Substitutions in a nanobody against a Devosia DUF3572 protein

The target is a DUF3572 domain-containing protein from Devosia: MTFTSRFPEDEKKQKSTSHKQFAEAALGYLAAAPDELARFMAAAGYDPDQLRSAIDSNELDLALMDYFATNEPALLAMCSNMKLDVESFMAAWRRLNGAL

The starting nanobody, numbered sequentially along the chain: EVQLQESGGGLVQAGGSLRLSCAASGSTISDYLMGWYRQAPGKQREVVAVILPSGFTYYVDSVKGRFTISRDNAKNTVYLQMNSLKPEDTAVYYCNVLGLPSDDPGEWGKGTLVTVSS

Here is the predicted structure of the unmutated complex.
Amino acid sequence: MTFTSRFPEDEKKQKSTSHKQFAEAALGYLAAAPDELARFMAAAGYDPDQLRSAIDSNELDLALMDYFATNEPALLAMCSNMKLDVESFMAAWRRLNGAL
Amino acid sequence: EVQLQESGGGLVQAGGSLRLSCAASGSTISDYLMGWYRQAPGKQREVVAVILPSGFTYYVDSVKGRFTISRDNAKNTVYLQMNSLKPEDTAVYYCNVLGLPSDDPGEWGKGTLVTVSS
């Protein structure tokens, strides 16, 4: 499986869940950016109860990835703040969309 | 609805340590994104640390390596361990949750004051 890590536990988890780590970082960033969080919730159709219920869901992870992948100014700000590589984020997002 | 109570603030000399607590009641916090925030005089409130249900943590650069956020689900409590404190860490510290419904906009608690003297 091309998506599966081959290092010890940590390497295997990182490779198989690379988009999950990006989505977790994106959510952490939004927790610190209330205006951007409100914009994400409006765009993705979450109210506070729905967001709370969706935490740790695959659907929320995909929505987070899609939001930032389609909003370059927000993506650059988030990646700068969270010390993430923009190209790696976009590669993970393309893999999610290309695997279909 | 979850109710949050901050505690553990106080006066400490630079280089010292404090442990803040955020006790929750009314709901179980293990499923929530929990955060510590602070507001220094004359400044806007800023994030300090965040912990996700998965255990993922985020810290602002100014506290990385010095502060640790943790959660004890059995006690329904979130902690902020603050080591190597600096005068610049002086602020009122607040905990809060992300994604909780609210009946009252602006639902920050009273917080707990941390004063770091040199």
């Amino acid at each position: 499986m091309t998506f599966t890590s081959r290092f010890p536990e940590d390497e295997k988890k990182q490779k198989s869940t690379s988009h999950k780590q990006f989505a977790e970082a994106a959510l952490g960033y939004l927790a610190a950016a209330p205006d951007e969080l409100a914009r994400f919730m409006a765009a993705a159709g979450y109210d506070p109860d729905q967001l709370r219920s969706a935490i740790d869901s695959n659907e929320l992870d995909l929505a987070l990835m899609d939001y930032f992948a389609t909003n370059e100014p927000a993506l650059l700000a988030m990646c700068s703040n969270m010390k993430l590589d923009v190209e790696s984020f976009m590669a993970a997002w393309r893999r999610l969309n290309g695997a279909l | 609805e979850v109710q949050l109570q901050e505690s553990g603030g106080g006066l400490v000399q630079a280089g010292g340590s404090l442990r803040l607590s955020c006790a929750a009641s009314g709901s179980t916090i293990s499923d929530y994104l929990m955060g510590w925030y602070r507001q220094a005089p004359g400044k806007q409130r800023e994030v300090v640390a965040v912990i996700l249900p998965s255990g993922f943590t985020y810290y602002v650069d100014s506290v990385k390596g010095r502060f640790t956020i943790s959660r004890d689900n059995a006690k329904n409590t979130v902690y902020l361990q603050m080591n190597s404190l600096k005068p610049e860490d002086t602020a009122v510290y607040y905990c809060n949750v992300l994604g909780l419904p609210s009946d009252d906009p602006g639902e920050w608690g009273k917080g707990t004051l941390v004063t770091v003297s040199s």

Every complex described here is modeled, and every binding outcome is a prediction rather than a measurement.

Is D31S a predicted upgrade over the starting design?

Result: No, it's a sideways move, and aspartate stays. This CDR1 residue only grazes the target, at R52 as aspartate and at I55 and D56 as serine, so its charge seems to matter little.

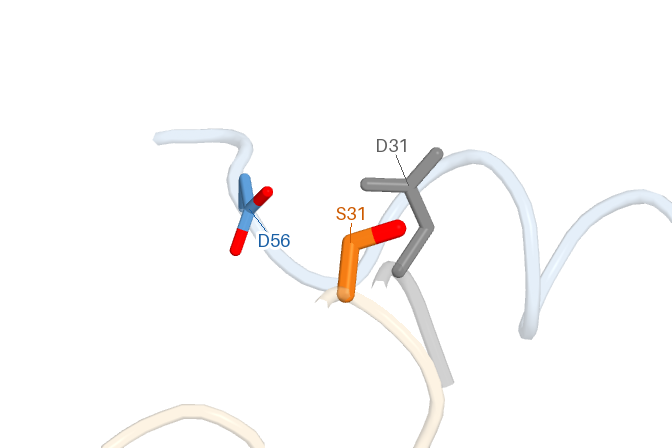
D31S beside target D56, with the old side chain in gray, the new one in orange and target residues in blue. These views use one predicted model apiece and draw its polar contacts as dashes; the text goes by what most predictions agree on, which may be fewer bonds.

What does L52F/P101D do to predicted affinity?

Result: It lowers it sharply, and the binder can no longer be placed reliably. Binder L52 in CDR2 rests against target E24, while P101 in CDR3 has no lasting contact. A bulky ring may crowd the interface, or losing proline may loosen CDR3, but the two effects cannot be separated.

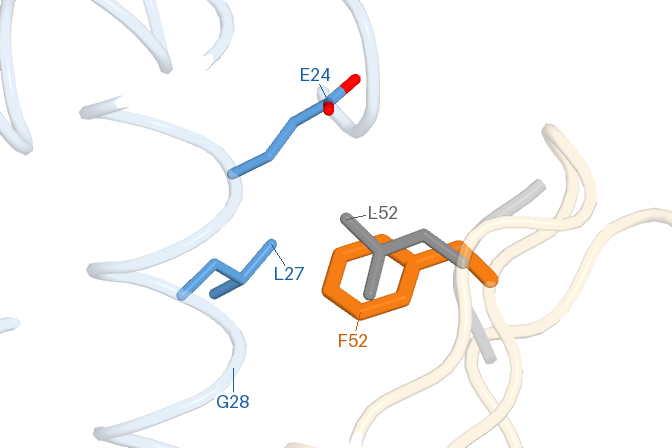
L52F with target E24, L27 and G28.

Does P53V leave predicted binding better or worse?

Result: Much worse, with no dependable pose. The CDR2 proline sits against target I55 and D56. Valine is also small and nonpolar, so the missing ingredient may be the backbone restraint of proline's ring.

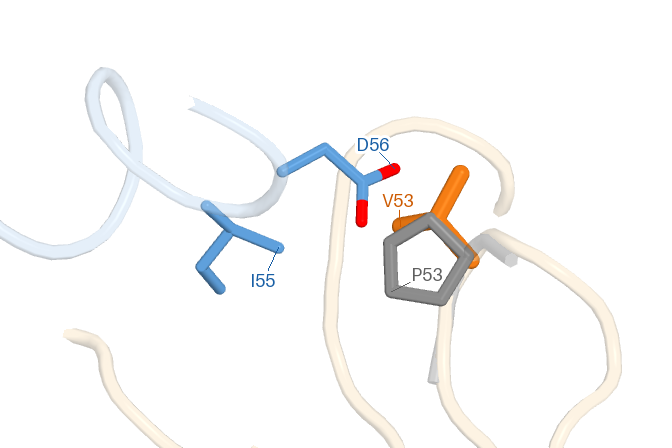
P53V, laid onto the earlier design's pose, with target I55 and D56.

Is the F56I variant expected to bind better, worse or the same?

Result: Far worse, and its position on the target is uncertain. F56 in CDR2 lies on the target helix at E24 and A25. Isoleucine keeps the hydrophobicity but probably cannot cover that surface as a flat ring does.

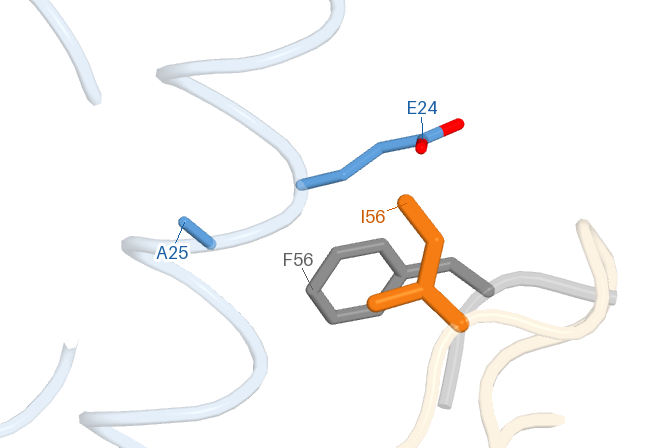
F56I with target E24 and A25.

Is Y58N an upgrade in predicted binding?

Result: Yes, a large one, and it becomes the best design so far. The CDR2 tyrosine touches target A32 and M82 and hydrogen-bonds to N81. Asparagine instead hydrogen-bonds to the backbone of target G28 and nestles against G28 and M82, and binder F56 now reaches both as well. Glycine leaves the helix backbone accessible, which likely suits a short amide and lets the loop sit closer.

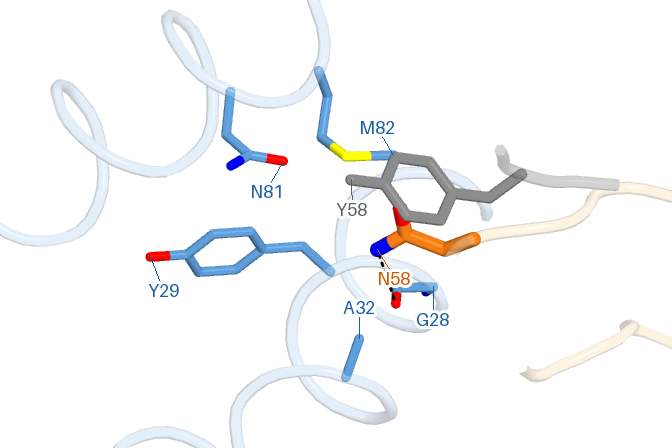
Y58N with target G28, Y29, A32, N81 and M82.

What does N58Y/G106D do to computed affinity?

Result: It falls a long way. Tyrosine regains its hydrogen bond to target N81 but gives up the one to the G28 backbone, and binder F56 loses G28 too. Position 106 in CDR3 has no stable contact as either residue. The previous trial suggests that the tyrosine is responsible.

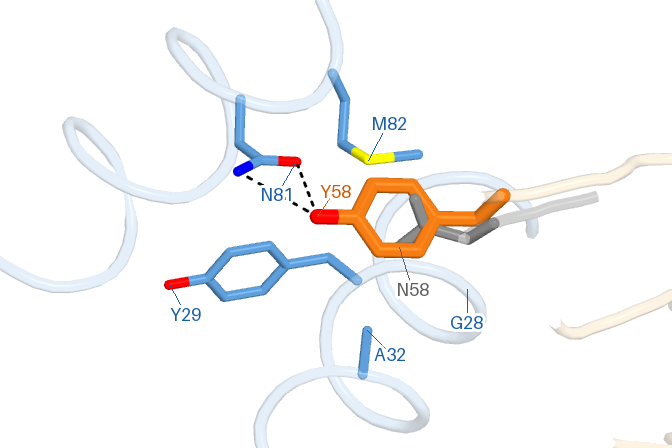
N58Y with target G28, Y29, A32, N81 and M82.

Does N58V make modeled binding better or worse than in the best design so far?

Result: Worse. Valine still touches target G28, but its side chain cannot hydrogen-bond and it loses M82. Binder F56 also lets go of G28, although L98 picks up target L37. Small size alone is apparently not enough here.

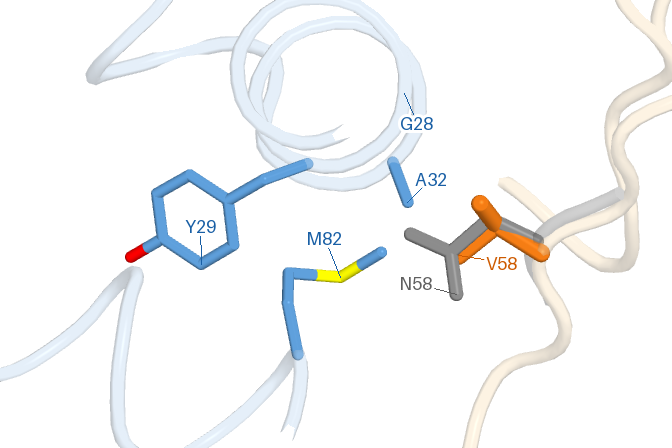
N58V with target G28, Y29, A32 and M82.

Is predicted binding better, worse or the same with L98Y?

Result: Much worse. Both versions of this CDR3 residue lie against target L51 and R52 and make a backbone hydrogen bond to R52. Elsewhere, binder V47 gains target P34, but the salt bridge from binder D103 to target R52 disappears. The larger ring may disturb how the loop meets that arginine.

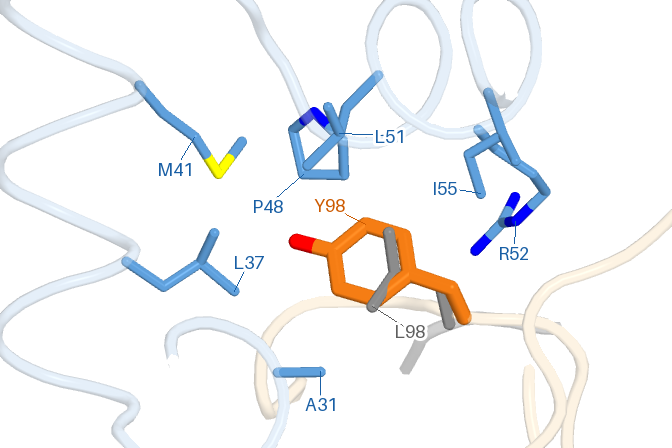
L98Y with nearby target residues, including L37, M41, L51 and R52.

Is P101V expected to be an upgrade?

Result: No, it's a downgrade. In the best design so far, this CDR3 proline rests on target P34, whereas valine holds no consistent contact. The ring may supply both a small nonpolar surface and a useful bend in the loop.

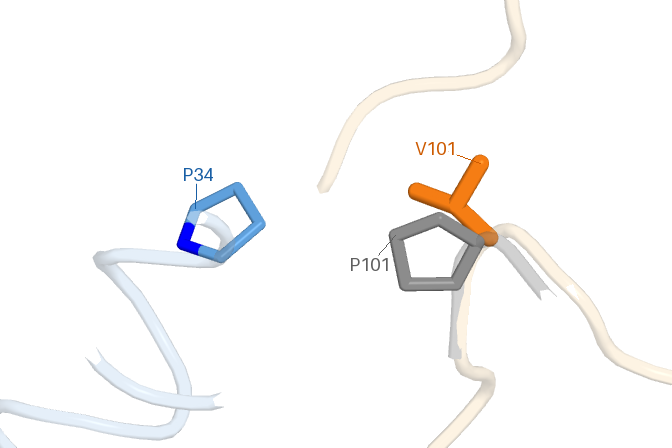
P101V with target P34.

What does N58P/D103R do to modeled affinity?

Result: It drops steeply, and no trustworthy pose emerges. Proline removes the amide that bonds to target G28, while arginine puts a positive charge where binder D103 pairs with the positive target R52. Either could be costly, and this trial cannot divide the blame.

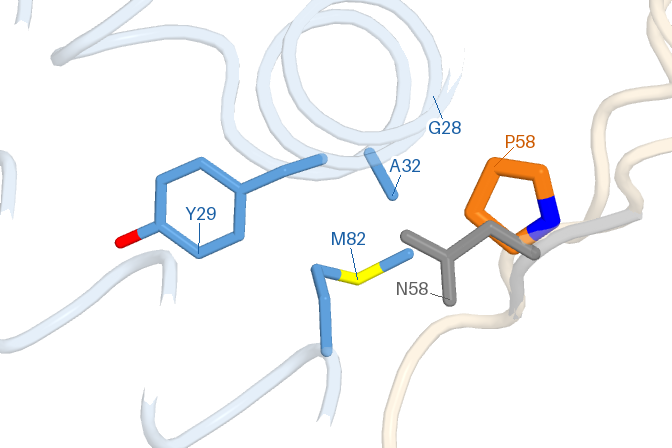
N58P, laid onto the earlier design's pose, with target G28, Y29, A32 and M82.

Does Y32D leave predicted binding better or worse?

Result: Better, and it joins Y58N in the best design so far. Neither tyrosine nor aspartate at this CDR1 position keeps in touch with the target, so the contacts do not explain the gain.

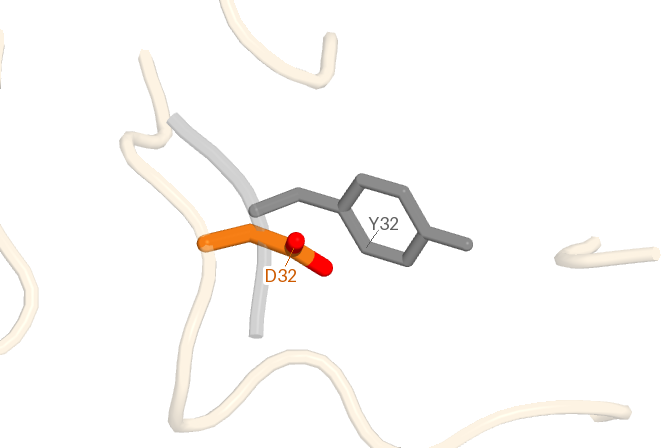
Y32D, with no target residue close enough to be drawn.

Is the L52V variant computed to bind better, worse or the same?

Result: Far worse. Leucine now spans target E24 and L27, and the shorter valine reaches only E24. Some new contacts form, but binder L33 and P53 both lose target I55, and F56 loses E24. Leucine's reach seems to keep its neighbors seated.

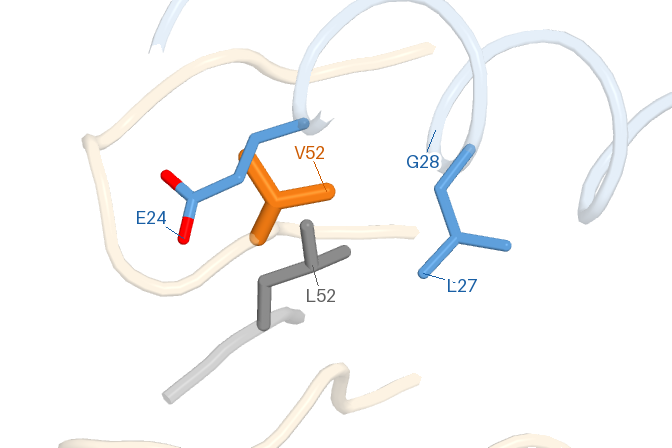
L52V with target E24, L27 and G28.

Is V97N/G106D a predicted upgrade?

Result: Yes, and both CDR3 substitutions are carried forward. Asparagine keeps valine's backbone hydrogen bond to target R52 and also settles against that arginine, a plausible partner for a polar side chain. Position 106 again stays clear of the target. Neither substitution is tried alone, so the credit belongs to the pair.

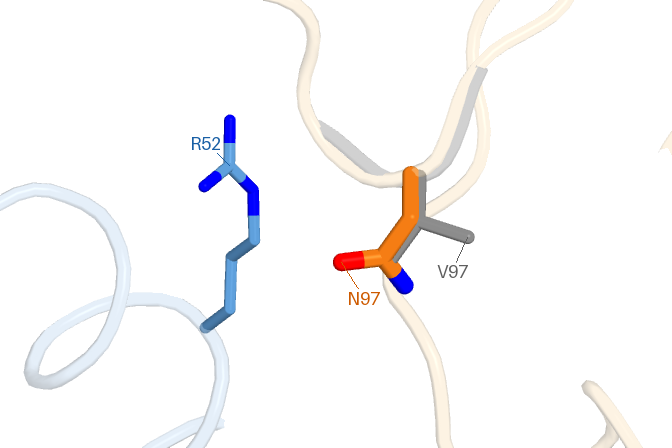
V97N with target R52.

What does L33I do to expected affinity?

Result: It lowers it. This CDR1 leucine covers target L27, A31 and I55, and isoleucine misses A31. Other contacts reshuffle, with binder P53 losing target D56 and L98 trading target R52 for A31. The two residues are the same size, so this nonpolar patch appears sensitive to where the side chain branches.

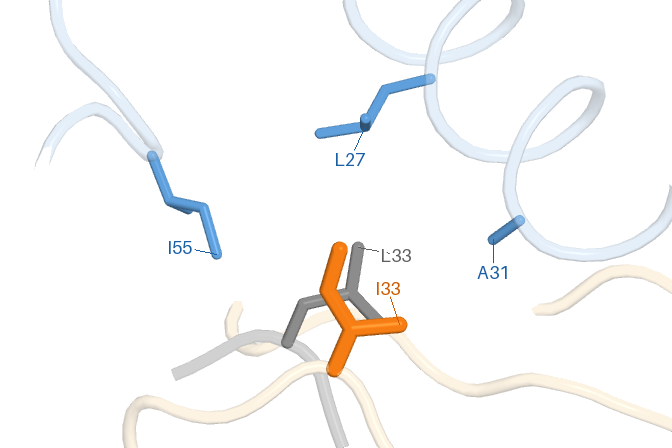
L33I with target L27, A31 and I55.

Does D31F/L100Q leave modeled binding better or worse?

Result: Much worse. Position 31 merely brushes target I55 either way. L100 in CDR3 lies on target M41 and P48, but glutamine leaves them and only skims R52. Binder N97, L98 and D103 also lose interactions with that arginine. Removing a hydrophobic anchor is the likelier cause, though it is not isolated.

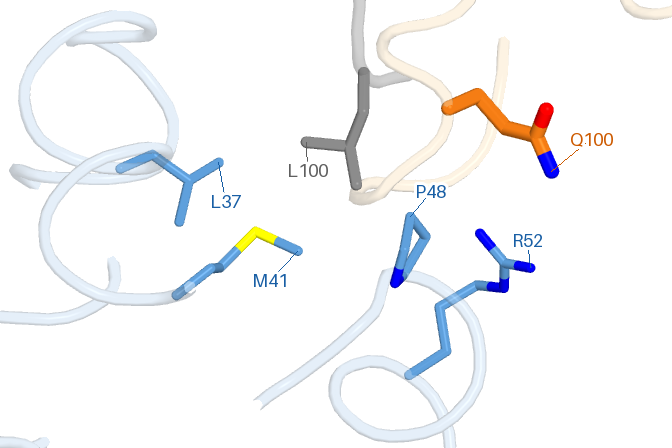
L100Q with target L37, M41, P48 and R52.

Is the F56D variant predicted to bind better, worse or the same?

Result: Far worse. The phenylalanine covers target E24, A25, G28 and M82, and aspartate maintains none of these contacts. It lacks the broad nonpolar face, and its negative charge is probably unwelcome near E24.

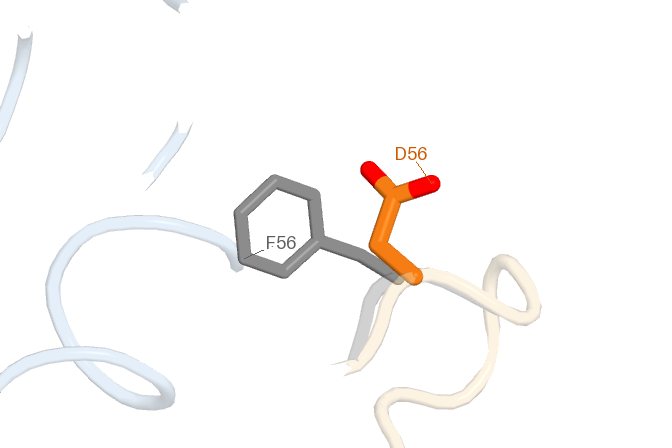
F56D, with the old binder laid onto the new pose and no target residue close enough to be drawn.

Is S54D an upgrade in computed binding?

Result: No, it's a large downgrade. The CDR2 serine hydrogen-bonds to target E24, whereas aspartate sets one negative charge beside another. The binder shifts, presumably through repulsion, so that L33 and P53 lose target I55 and L52 loses target L27.

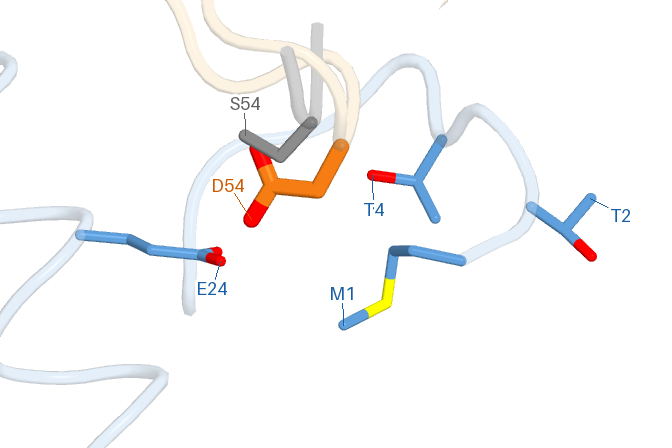
S54D with target M1, T2, T4 and E24.

What does F56N/N97V do to predicted affinity?

Result: It cuts it heavily. Asparagine at 56 abandons the surface that the ring covers, and valine at 97 loses the backbone hydrogen bond to target R52, keeping only a glancing contact. Both may contribute. The emptied site at 56 resembles that in F56D, this time without a charge.

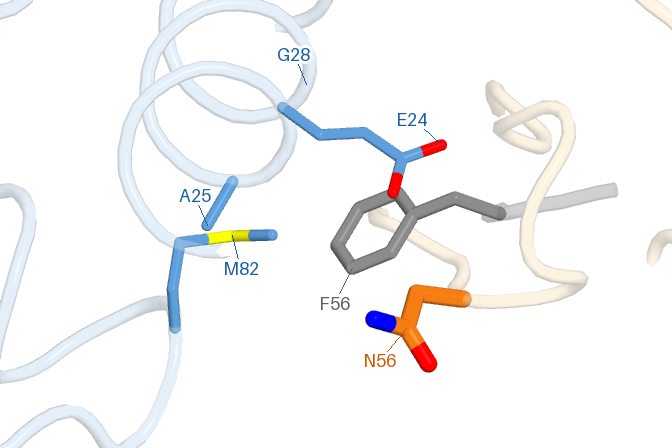
F56N with target E24, A25, G28 and M82.

Does P53K/F56S leave expected binding better or worse?

Result: Much worse. Lysine forms a salt bridge with target D56 and a backbone hydrogen bond to E24, but gives up proline's contact with I55. Serine keeps none of the phenylalanine's contacts, and binder N58 no longer nestles against target G28. The new polar bonds apparently cannot make up for the lost packing.

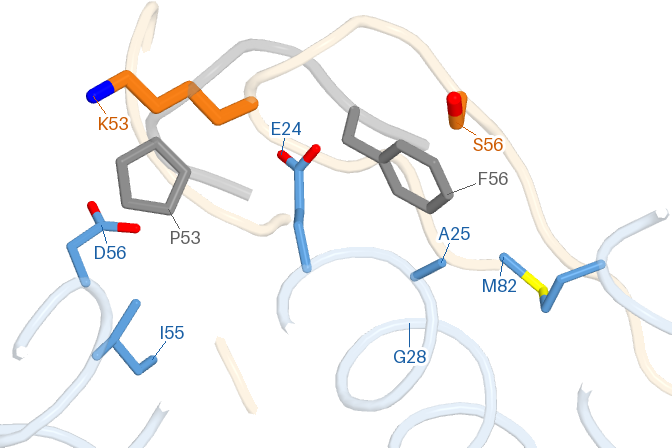
P53K/F56S with target E24, A25, G28, I55, D56 and M82.

The best design overall carries Y32D/Y58N/V97N/G106D. It has a confidently modeled interface and is predicted to bind far better than the start: EVQLQESGGGLVQAGGSLRLSCAASGSTISDDLMGWYRQAPGKQREVVAVILPSGFTNYVDSVKGRFTISRDNAKNTVYLQMNSLKPEDTAVYYCNNLGLPSDDPDEWGKGTLVTVSS

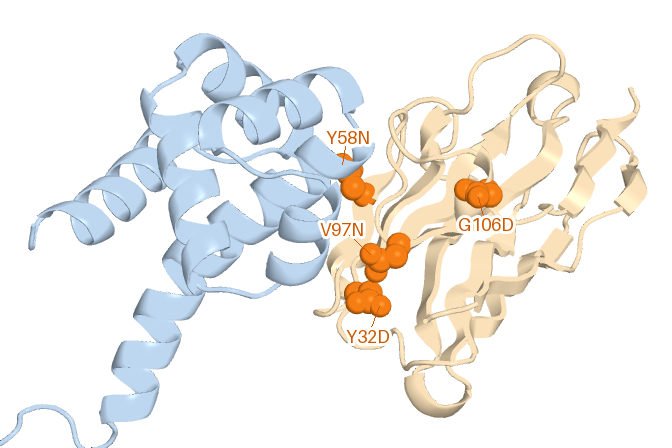
The final complex, with the target in pale blue, the binder in pale orange and side chains that differ from the start as orange spheres.

What does this target want from a binder?

The predictions favor a close fit of CDR2 to the target helix running from E24 to A32. That means an aromatic ring at binder position 56, a short amide at 58 to reach the G28 backbone, and a small, uncharged hydrogen-bond donor at 54 facing E24. Leucines at 33 and 52 cover target L27, and proline at 53 meets target I55 and D56.

In CDR3, they favor leucines at 98 and 100 against target L51, M41 and P48, and proline at 101. Target R52 is held by the backbones of binder N97 and L98 and by the negative charge of D103. Aspartate at 32 is also favored, for reasons the contacts leave open, while N97 and D106 are supported only as a pair.

The predictions argue against an acid facing target E24, tyrosine at 58 or 98, and polar replacements for the nonpolar anchors. Even conservative swaps to valine or isoleucine fare poorly at 33, 52, 53 and 56, which suggests that side-chain shape matters here as well as hydrophobicity.